Mutating a minibinder against a secreted Microvirga protein

The target is a secreted protein from Microvirga, or possibly one domain of it: MPRSKFFFCLAVLTILPVSARADFWTENGCNLDKPQPLFKNAGFRLDPKKGTAQETLKLSDGVTLRLEQSQCEYQTRTYTFILKEAPGDMDQVGWQYRKAVELLTLLESRSTPKLKFSDEKKALTSYARLVADPKPEVEINVTPPDAETPELITVADQVGQQDTRILVKIWSGPY

The starting design is this 64-residue minibinder: QSITYTEVPDIIARASAEAAADGQIATATEVVEDGIIHLKIVATDADGNKETLLDITIPIRDDN

Structure prediction before any mutation:
Amino acid sequence: MPRSKFFFCLAVLTILPVSARADFWTENGCNLDKPQPLFKNAGFRLDPKKGTAQETLKLSDGVTLRLEQSQCEYQTRTYTFILKEAPGDMDQVGWQYRKAVELLTLLESRSTPKLKFSDEKKALTSYARLVADPKPEVEINVTPPDAETPELITVADQVGQQDTRILVKIWSGPY
Amino acid sequence: QSITYTEVPDIIARASAEAAADGQIATATEVVEDGIIHLKIVATDADGNKETLLDITIPIRDDN
């Protein structure tokens, strides 16, 4: 008389879900690791859910820099210069590019460790000189001749009632 | 957005004039693909040394 007393089959399959500890760079299999601080004492903050990092640096009276870094296959650095006083030449074409060159120069003089934007400033200056009506957000290639990794720059502005912002965005990659 | 591809001849003319003032010859490469201009301008001196004057991507947009 066989049977029927064997069966309380438990088929409780406990399949462990995905690791709960993965950050953005691990979870997305990024070739680049999390961003590192670019500046000394600039309040570096990492957002491991969004895969971004932020720093803030006061450059001069009325000029603040916010840096955002984002990277996975590409490295993106967005330099947002926040100006309390509106530039005096905003009615002249190309004012954004002239201001961006000025602000990058200010950043070079005030950053620790020291940054250089020589190729970027040259490219922005050439674009604004050669083009009669330079538009914001034009992608400008600043890749050095011997570089393995392409680099692009754009300049944009945001003119508000409280401040004027110049956004200098630099991409490099893929890595 | 403005029509930017109509500016390309003037950009090339300015680059050529600047290069000539420096004893150089400007060479422009223009590639149009899918409503985008890839414009590169290189100045070459008498010794064959090259300098990139401009290397940009401009959308050709007519948003009318």
């Amino acid at each position: 008389m066989p049977r029927s007393k064997f069966f309380f089959c438990l088929a409780v399959l406990t399949i462990l879900p995905v690791s709960a500890r993965a950050d953005f760079w691990t979870e997305n299999g990024c070739n680049l690791d999390k961003p590192q601080p670019l500046f000394k004492n600039a309040g570096f903050r990492l957002d491991p859910k969004k895969g971004t990092a932020q720093e803030t640096l006061k450059l001069s009276d009325g000029v603040t820099l916010r840096l955002e870094q984002s990277q996975c296959e590409y490295q993106t650095r967005t330099y947002t210069f926040i100006l309390k006083e509106a530039p005096g030449d905003m009615d002249q074409v190309g004012w954004q590019y002239r201001k961006a060159v000025e602000l990058l120069t200010l950043l070079e003089s005030r950053s620790t460790p020291k940054l250089k934007f020589s190729d970027e400033k040259k490219a922005l200056t050439s674009y604004a000189r050669l083009v009669a009506d330079p538009k914001p957000e034009v992608e400008i290639n600043v890749t050095p001749p011997d570089a393995e990794t392409p680099e692009l720059i754009t300049v944009a502005d945001q003119v508000g009632q409280q401040d004027t912002r110049i956004l200098v965005k630099i991409w490099s990659g893929p890595y | 957005q403005s029509i930017t591809y109509t500016e390309v001849p003037d950009i090339i003319a300015r680059a050529s004039a600047e290069a000539a003032a420096d004893g150089q010859i400007a060479t422009a490469t223009e590639v149009v693909e899918d409503g985008i201009i890839h414009l590169k301008i290189v100045a070459t001196d008498a010794d064959g040394n090259k300098e990139t004057l401009l290397d940009i991507t401009i959308p050709i947009r007519d948003d009318n």

Every structure and binding outcome here comes from computation, and none has been measured.

If Asp55→Gly is applied to the binder, predicted binding stays about flat. Asp55 lies in the binder's third strand, where its backbone hydrogen bonds to the backbone of target Asn141, and its side chain adds packing and another hydrogen bond to the same residue. Glycine keeps only the backbone link. That suggests the main chain does the useful work here, and the aspartate side chain is dispensable. The starting design remains the current lead.

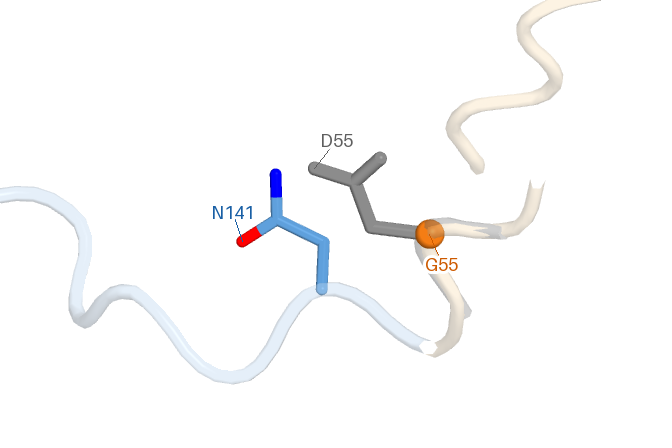
Asp55→Gly beside target Asn141, with the old side chain in gray, the new one in orange and target residues in blue. Only one of the repeated predictions is pictured each time, with dashes for its possible hydrogen bonds; the text goes by what most predictions agree on, which may be fewer bonds.

Ile58→Gln seems to diminish predicted affinity. Neither residue makes a steady contact with the target from this position, farther along the third strand. The losses are elsewhere: binder Arg14 gives up its hydrogen bond to the backbone of target Leu130, and binder Ile56 comes off target Ile140. Isoleucine is hydrophobic and well suited to strands, so it may support the local structure in a way polar glutamine cannot. Ile58 stays.

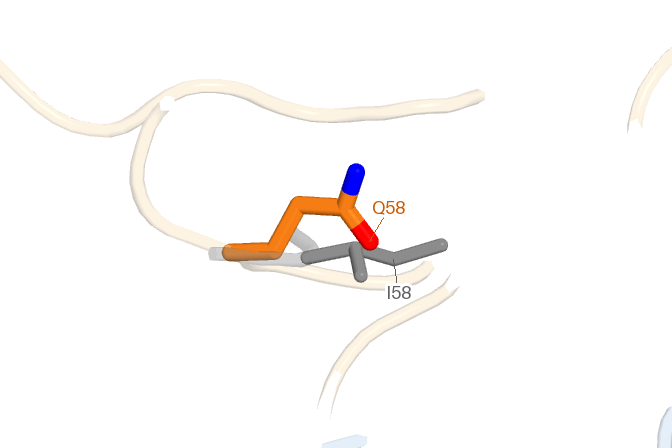
Ile58→Gln, with the old binder laid onto the new pose and no target residue close enough to draw.

The binder bearing Leu54→Val is predicted to stick to the target worse than the current lead. From the third strand, Leu54 rests against the ring of Tyr127 in a target helix. Valine touches target Leu130 instead, and the hydrogen bond from binder Arg14 is lost too. Both side chains are hydrophobic, but valine is shorter and branches closer to the backbone, so it probably lacks the reach to cover the tyrosine. Leucine is retained.

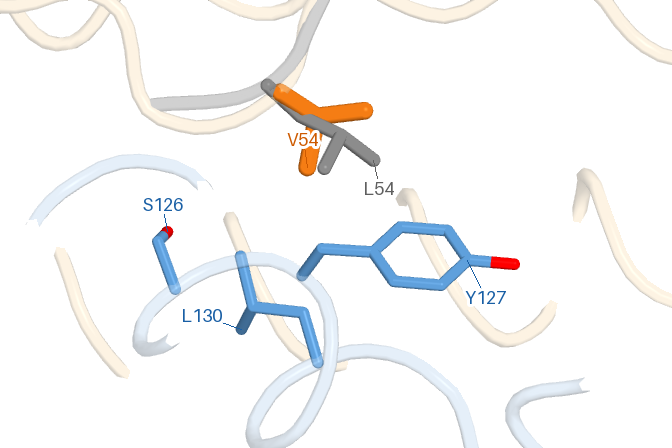
Leu54→Val with target Ser126, Tyr127 and Leu130.

Per the model, Asp22→Lys probably does not alter affinity for the target much. Position 22 is in the binder's first helix, and neither residue holds a contact with the target. Even a full charge reversal can pass unnoticed when it has nothing to pair with across the interface. The mutation is not carried forward.

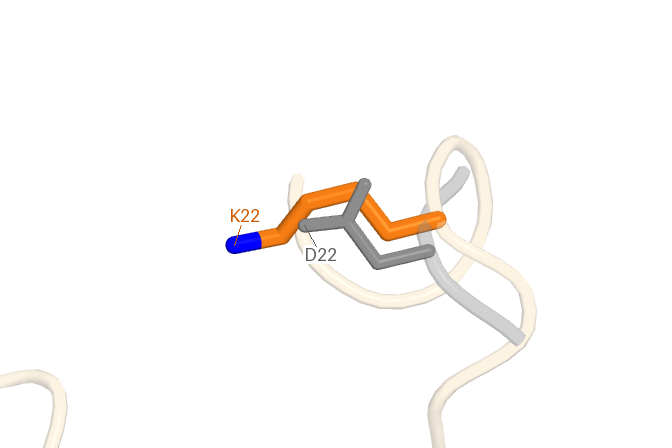
Asp22→Lys, with no target residue near enough to show.

If Glu30→Gln is applied to the binder, binding is expected to go up. This position in the first strand has no steady target contact before or after it loses its negative charge. What the variant gains is packing between binder Ile58 and target Val138, a hydrophobic pairing that could plausibly help. The contacts do not explain how a change at position 30 brings that about. This variant becomes the current lead, and Gln30 is carried forward.

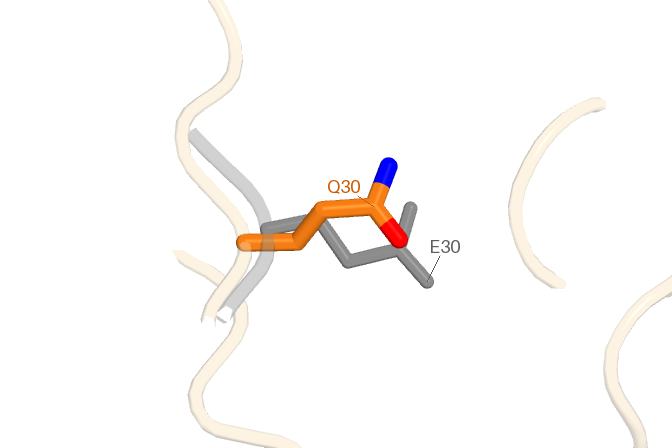
Glu30→Gln, with no target residue within drawing range.

Thr57→Asp seems to diminish predicted affinity by a wide margin. Binder Thr57 pairs backbone to backbone with Glu139 in a target strand. Aspartate preserves that hydrogen bond but puts its negative charge close to the glutamate's. Binder Gln1 also loses its packing on target Lys135, and Ile58 leaves Val138. Charge repulsion is the likely cause, perhaps made worse because aspartate suits a strand much less than threonine does. The current lead keeps Thr57.

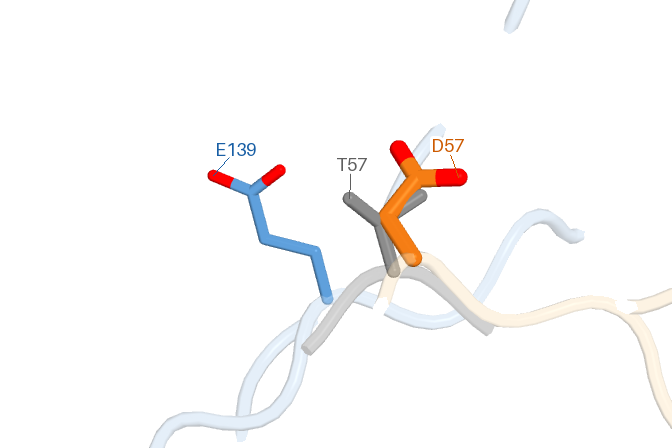
Thr57→Asp next to target Glu139.

The binder bearing Glu18→Asn is modelled as binding less well than the current lead. Glu18, in the first helix, lies against target Arg129 and forms a salt bridge with it. The shorter, neutral asparagine does neither and settles on target Leu130.

Other contacts shuffle as well. Binder Ile3 picks up target Val138, and binder Arg14 gains a hydrogen bond to the Arg129 backbone while losing its packing on Leu130. The Gln1 contact with Lys135 and the Ile58 contact with Val138 both go. The gains apparently cannot cover the losses, and the mutation is dropped.

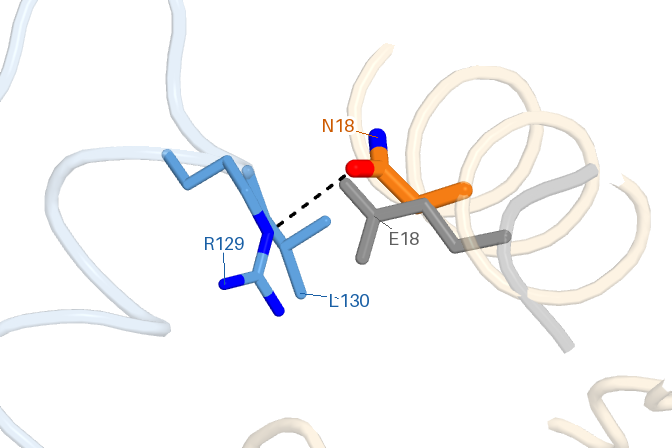
Glu18→Asn with target Arg129 and Leu130.

Per the model, Glu18→Arg probably lowers affinity for the target. Arginine has plenty of length, but it carries the same charge as target Arg129. The salt bridge and the packing on that residue disappear, leaving just a glancing touch on target Leu130. With no other contact changes to account for the drop, the lost pairing with Arg129 is the simplest explanation. The current lead is unchanged.

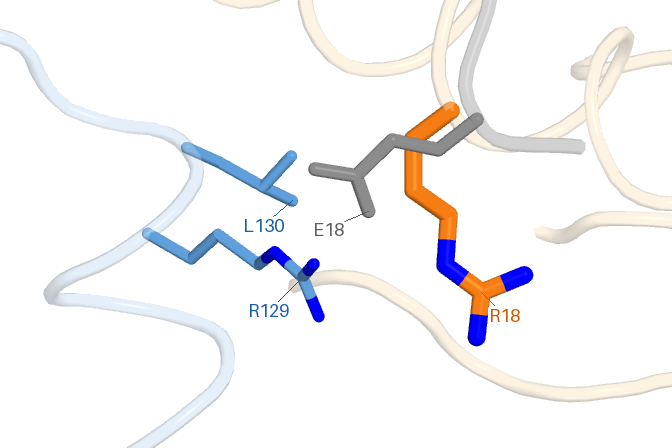
Glu18→Arg alongside target Arg129 and Leu130.

If Glu18→Gln is applied to the binder, predicted binding goes down. This is an informative comparison because glutamine has nearly the shape of glutamate without the charge. It still packs against target Arg129 but cannot form the salt bridge, and binder Gln1 and Ile58 let go of target Lys135 and Val138, respectively. The right shape alone appears to be insufficient, so Glu18 stays.

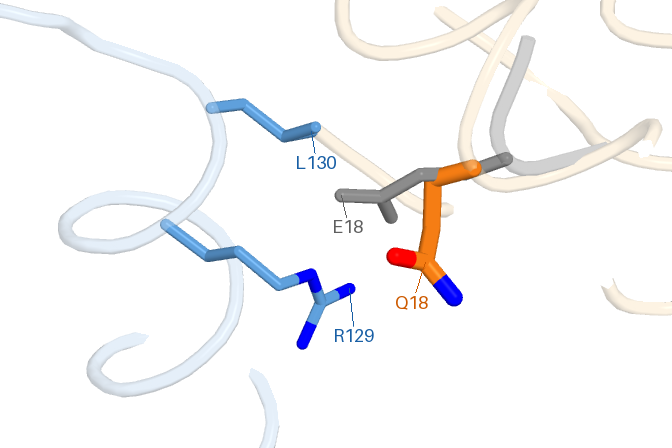
Glu18→Gln near target Arg129 and Leu130.

Arg14→Tyr seems to diminish affinity sharply in the prediction. Arg14 sits a turn from Glu18 on the binder's first helix, packing on target Leu130 and donating a hydrogen bond to its backbone. Tyrosine keeps the packing without the hydrogen bond. Binder Ile3 gains contact with target Tyr127 and Val131, while Ile58 loses Val138. A rigid ring may fit poorly where a long, flexible side chain lay against the end of the target helix, though the missing hydrogen bond could also contribute. Arginine is kept.

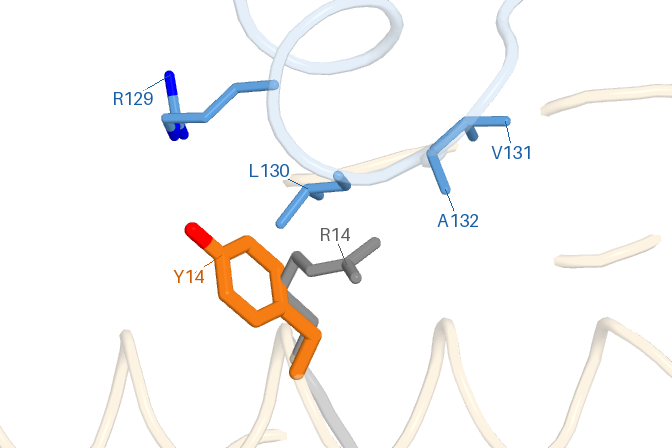
Arg14→Tyr with target Arg129, Leu130, Val131 and Ala132.

The binder bearing Glu18→Met is expected to hold the target more weakly than the current lead. Methionine packs against both Arg129 and Leu130 of the target, but it has no charge to offer the arginine. Binder Ile3 again meets target Tyr127 and Val131, and Ile58 again loses Val138. Extra hydrophobic contact does not appear to replace the salt bridge, whose loss is what the asparagine, arginine, glutamine and methionine variants share. Glutamate remains in place.

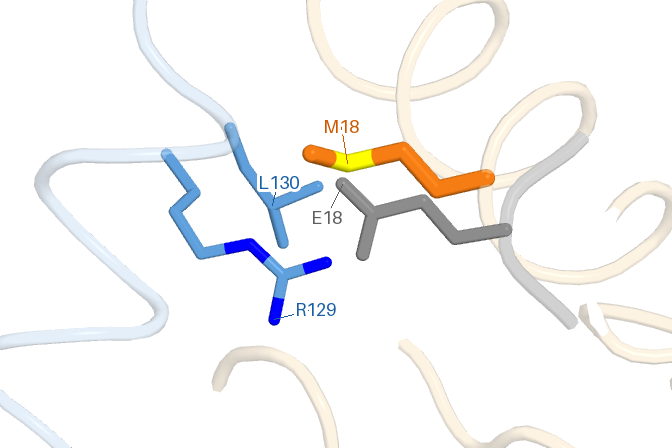
Glu18→Met with target Arg129 and Leu130.

Per the model, Gln1→Met probably lowers affinity for the target. At the binder's N-terminus, Gln1 lies against Lys135 and Pro136 in a target loop, whereas methionine only grazes them. The same exchange follows, with binder Ile3 gaining target Tyr127 and Val131 and Ile58 losing Val138. A polar side chain may suit this spot beside a lysine better, although the wider rearrangement makes the cause hard to isolate. Gln1 stays.

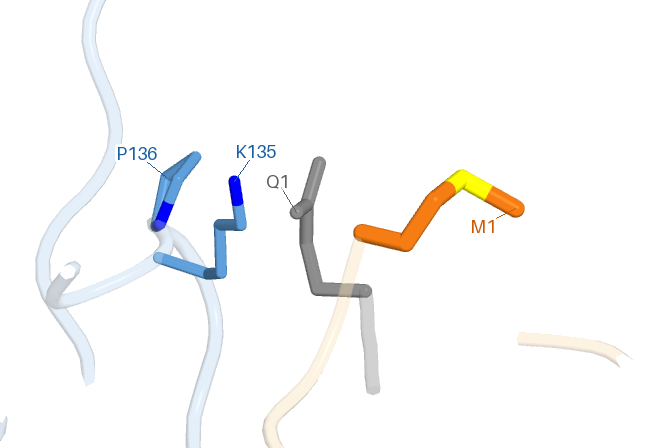
Gln1→Met beside target Lys135 and Pro136.

If Pro9→Ala is applied to the binder, computed binding goes up. Position 9 is in the first helix and has no steady target contact as either residue. Nearby, however, binder Glu7 now forms a salt bridge with target Lys135, and binder Ile58 packs against that lysine too. These gains come with apparent costs, since Glu7 also approaches the like-charged target Asp133, and Arg14 loses its hydrogen bond to the Leu130 backbone.

Proline restricts the backbone and lacks an amide hydrogen, so alanine may let this part of the helix settle in a way that brings Glu7 to the target loop. The result also suggests that the Arg14 hydrogen bond is not essential in itself. This variant becomes the current lead, carrying Ala9 along with Gln30.

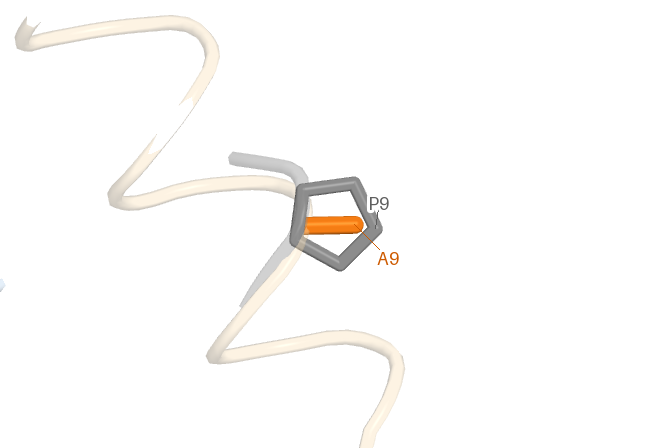
Pro9→Ala, with no target residue close enough to appear.

Leu53→Met seems to leave predicted affinity intact. Leu53, in the binder's third strand, only brushes target Ser126 and Leu130. The longer, more flexible methionine makes a firmer contact with Leu130, but with no clear benefit, which suggests that this position is peripheral to the interface. The current lead keeps leucine.

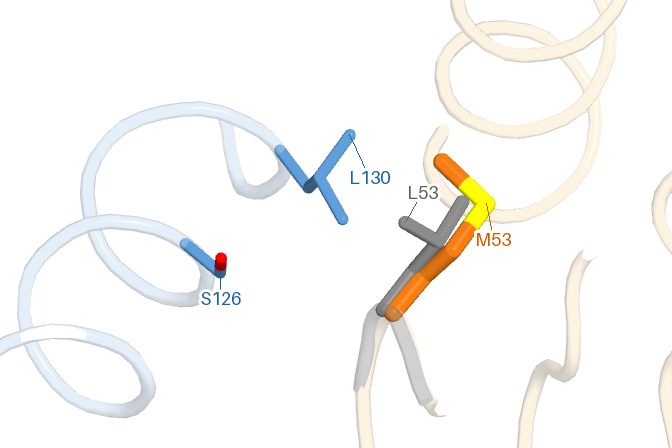
Leu53→Met with target Ser126 and Leu130.

The binder bearing Glu51→Asp is predicted to stick to the target about as well as the current lead. From the third strand, Glu51 both packs against Lys122 in a target helix and forms a salt bridge with it. Aspartate is one carbon shorter and loses the packing, yet still makes the salt bridge. The charge pair is probably the useful part, although this swap does not test removing it. The mutation is not adopted.

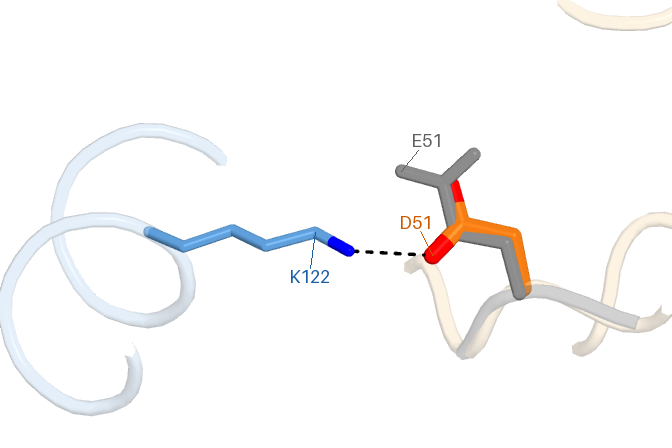
Glu51→Asp with target Lys122.

Per the model, Leu53→Gln probably makes little difference to affinity. Glutamine skims target Ser126 and Leu130 as leucine does, and lightly touches Arg129 as well. With leucine, methionine and polar glutamine all faring alike, binder position 53 does not appear to depend on hydrophobic packing. The current lead stands.

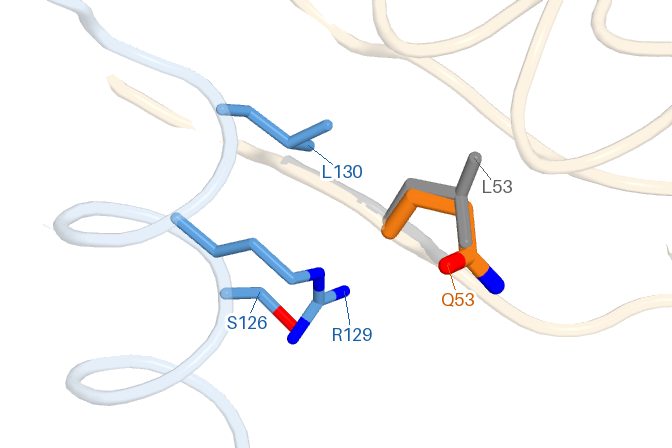
Leu53→Gln near target Ser126, Arg129 and Leu130.

If Asp55→His is applied to the binder, binding is expected to go down. Histidine keeps the backbone hydrogen bond and the packing with target Asn141 but loses the side-chain hydrogen bond, and binder Ile58 slips off target Lys135. The missing hydrogen bond is an unconvincing explanation on its own, because glycine also lacked it and was tolerated, albeit in the starting design. More likely, the bulkier ring disturbs how the strand lies against the target. Asp55 is retained.

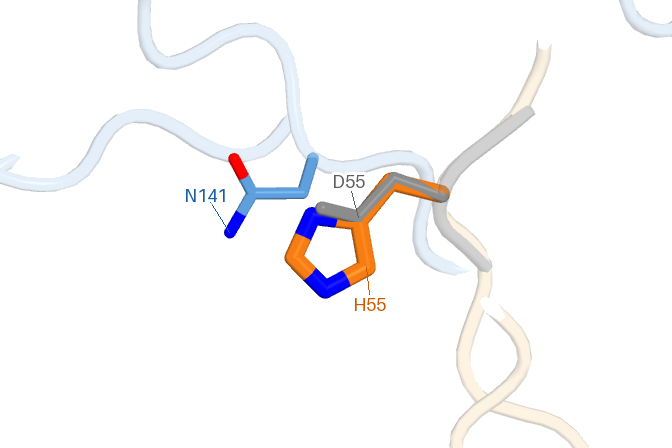
Asp55→His beside target Asn141.

The best design overall carries Pro9→Ala + Glu30→Gln. It is predicted to bind far better than the starting design, with a confidently modelled interface, and this is its sequence: QSITYTEVADIIARASAEAAADGQIATATQVVEDGIIHLKIVATDADGNKETLLDITIPIRDDN

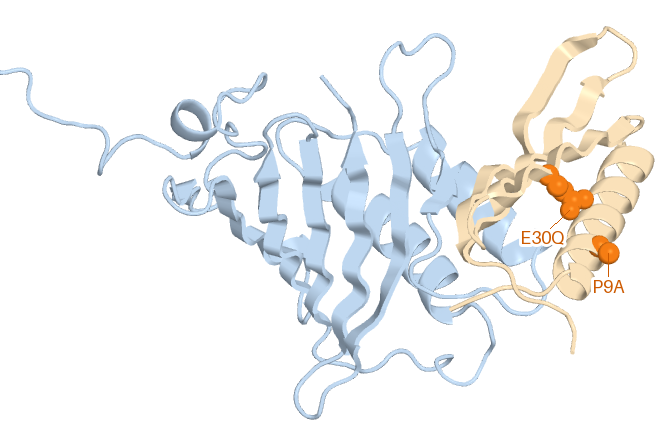
The whole final complex, with the target in pale blue, the binder in pale orange and the side chains that differ from the start as orange spheres.

For this target, the predictions favor a binder strand that pairs backbone to backbone with target Glu139 and Asn141 through positions 57 and 55. Binder position 57 does well with neutral threonine, and aspartate beside Glu139 is a choice to avoid. Position 55 accepts aspartate or glycine but fares worse with histidine. Around these links, the strand needs hydrophobic side chains: Leu54 with enough reach for target Tyr127, Ile56 against Tyr127, Val138 and Ile140, and Ile58 against Lys135 and Val138.

On the binder's helix, Ile11 covers target Val131, Ala15 meets Leu130, and Arg14 lies across Leu130 and Ala132, where tyrosine is a poor substitute. The models also favor acids facing the target's basic residues. Binder Glu18 against Arg129 is the best supported, since neutral and positive replacements all lose predicted affinity. Either acid at position 51 serves for Lys122, and Glu7 pairs with Lys135, while Gln1 is preferred over methionine beside Lys135 and Pro136.

Binder positions 22 and 53 tolerate the changes tried. Ala9 and Gln30 are worth keeping even though neither holds a contact with the target, as their predicted benefit appears to come from letting other binder residues meet the target loop around Lys135 and Val138.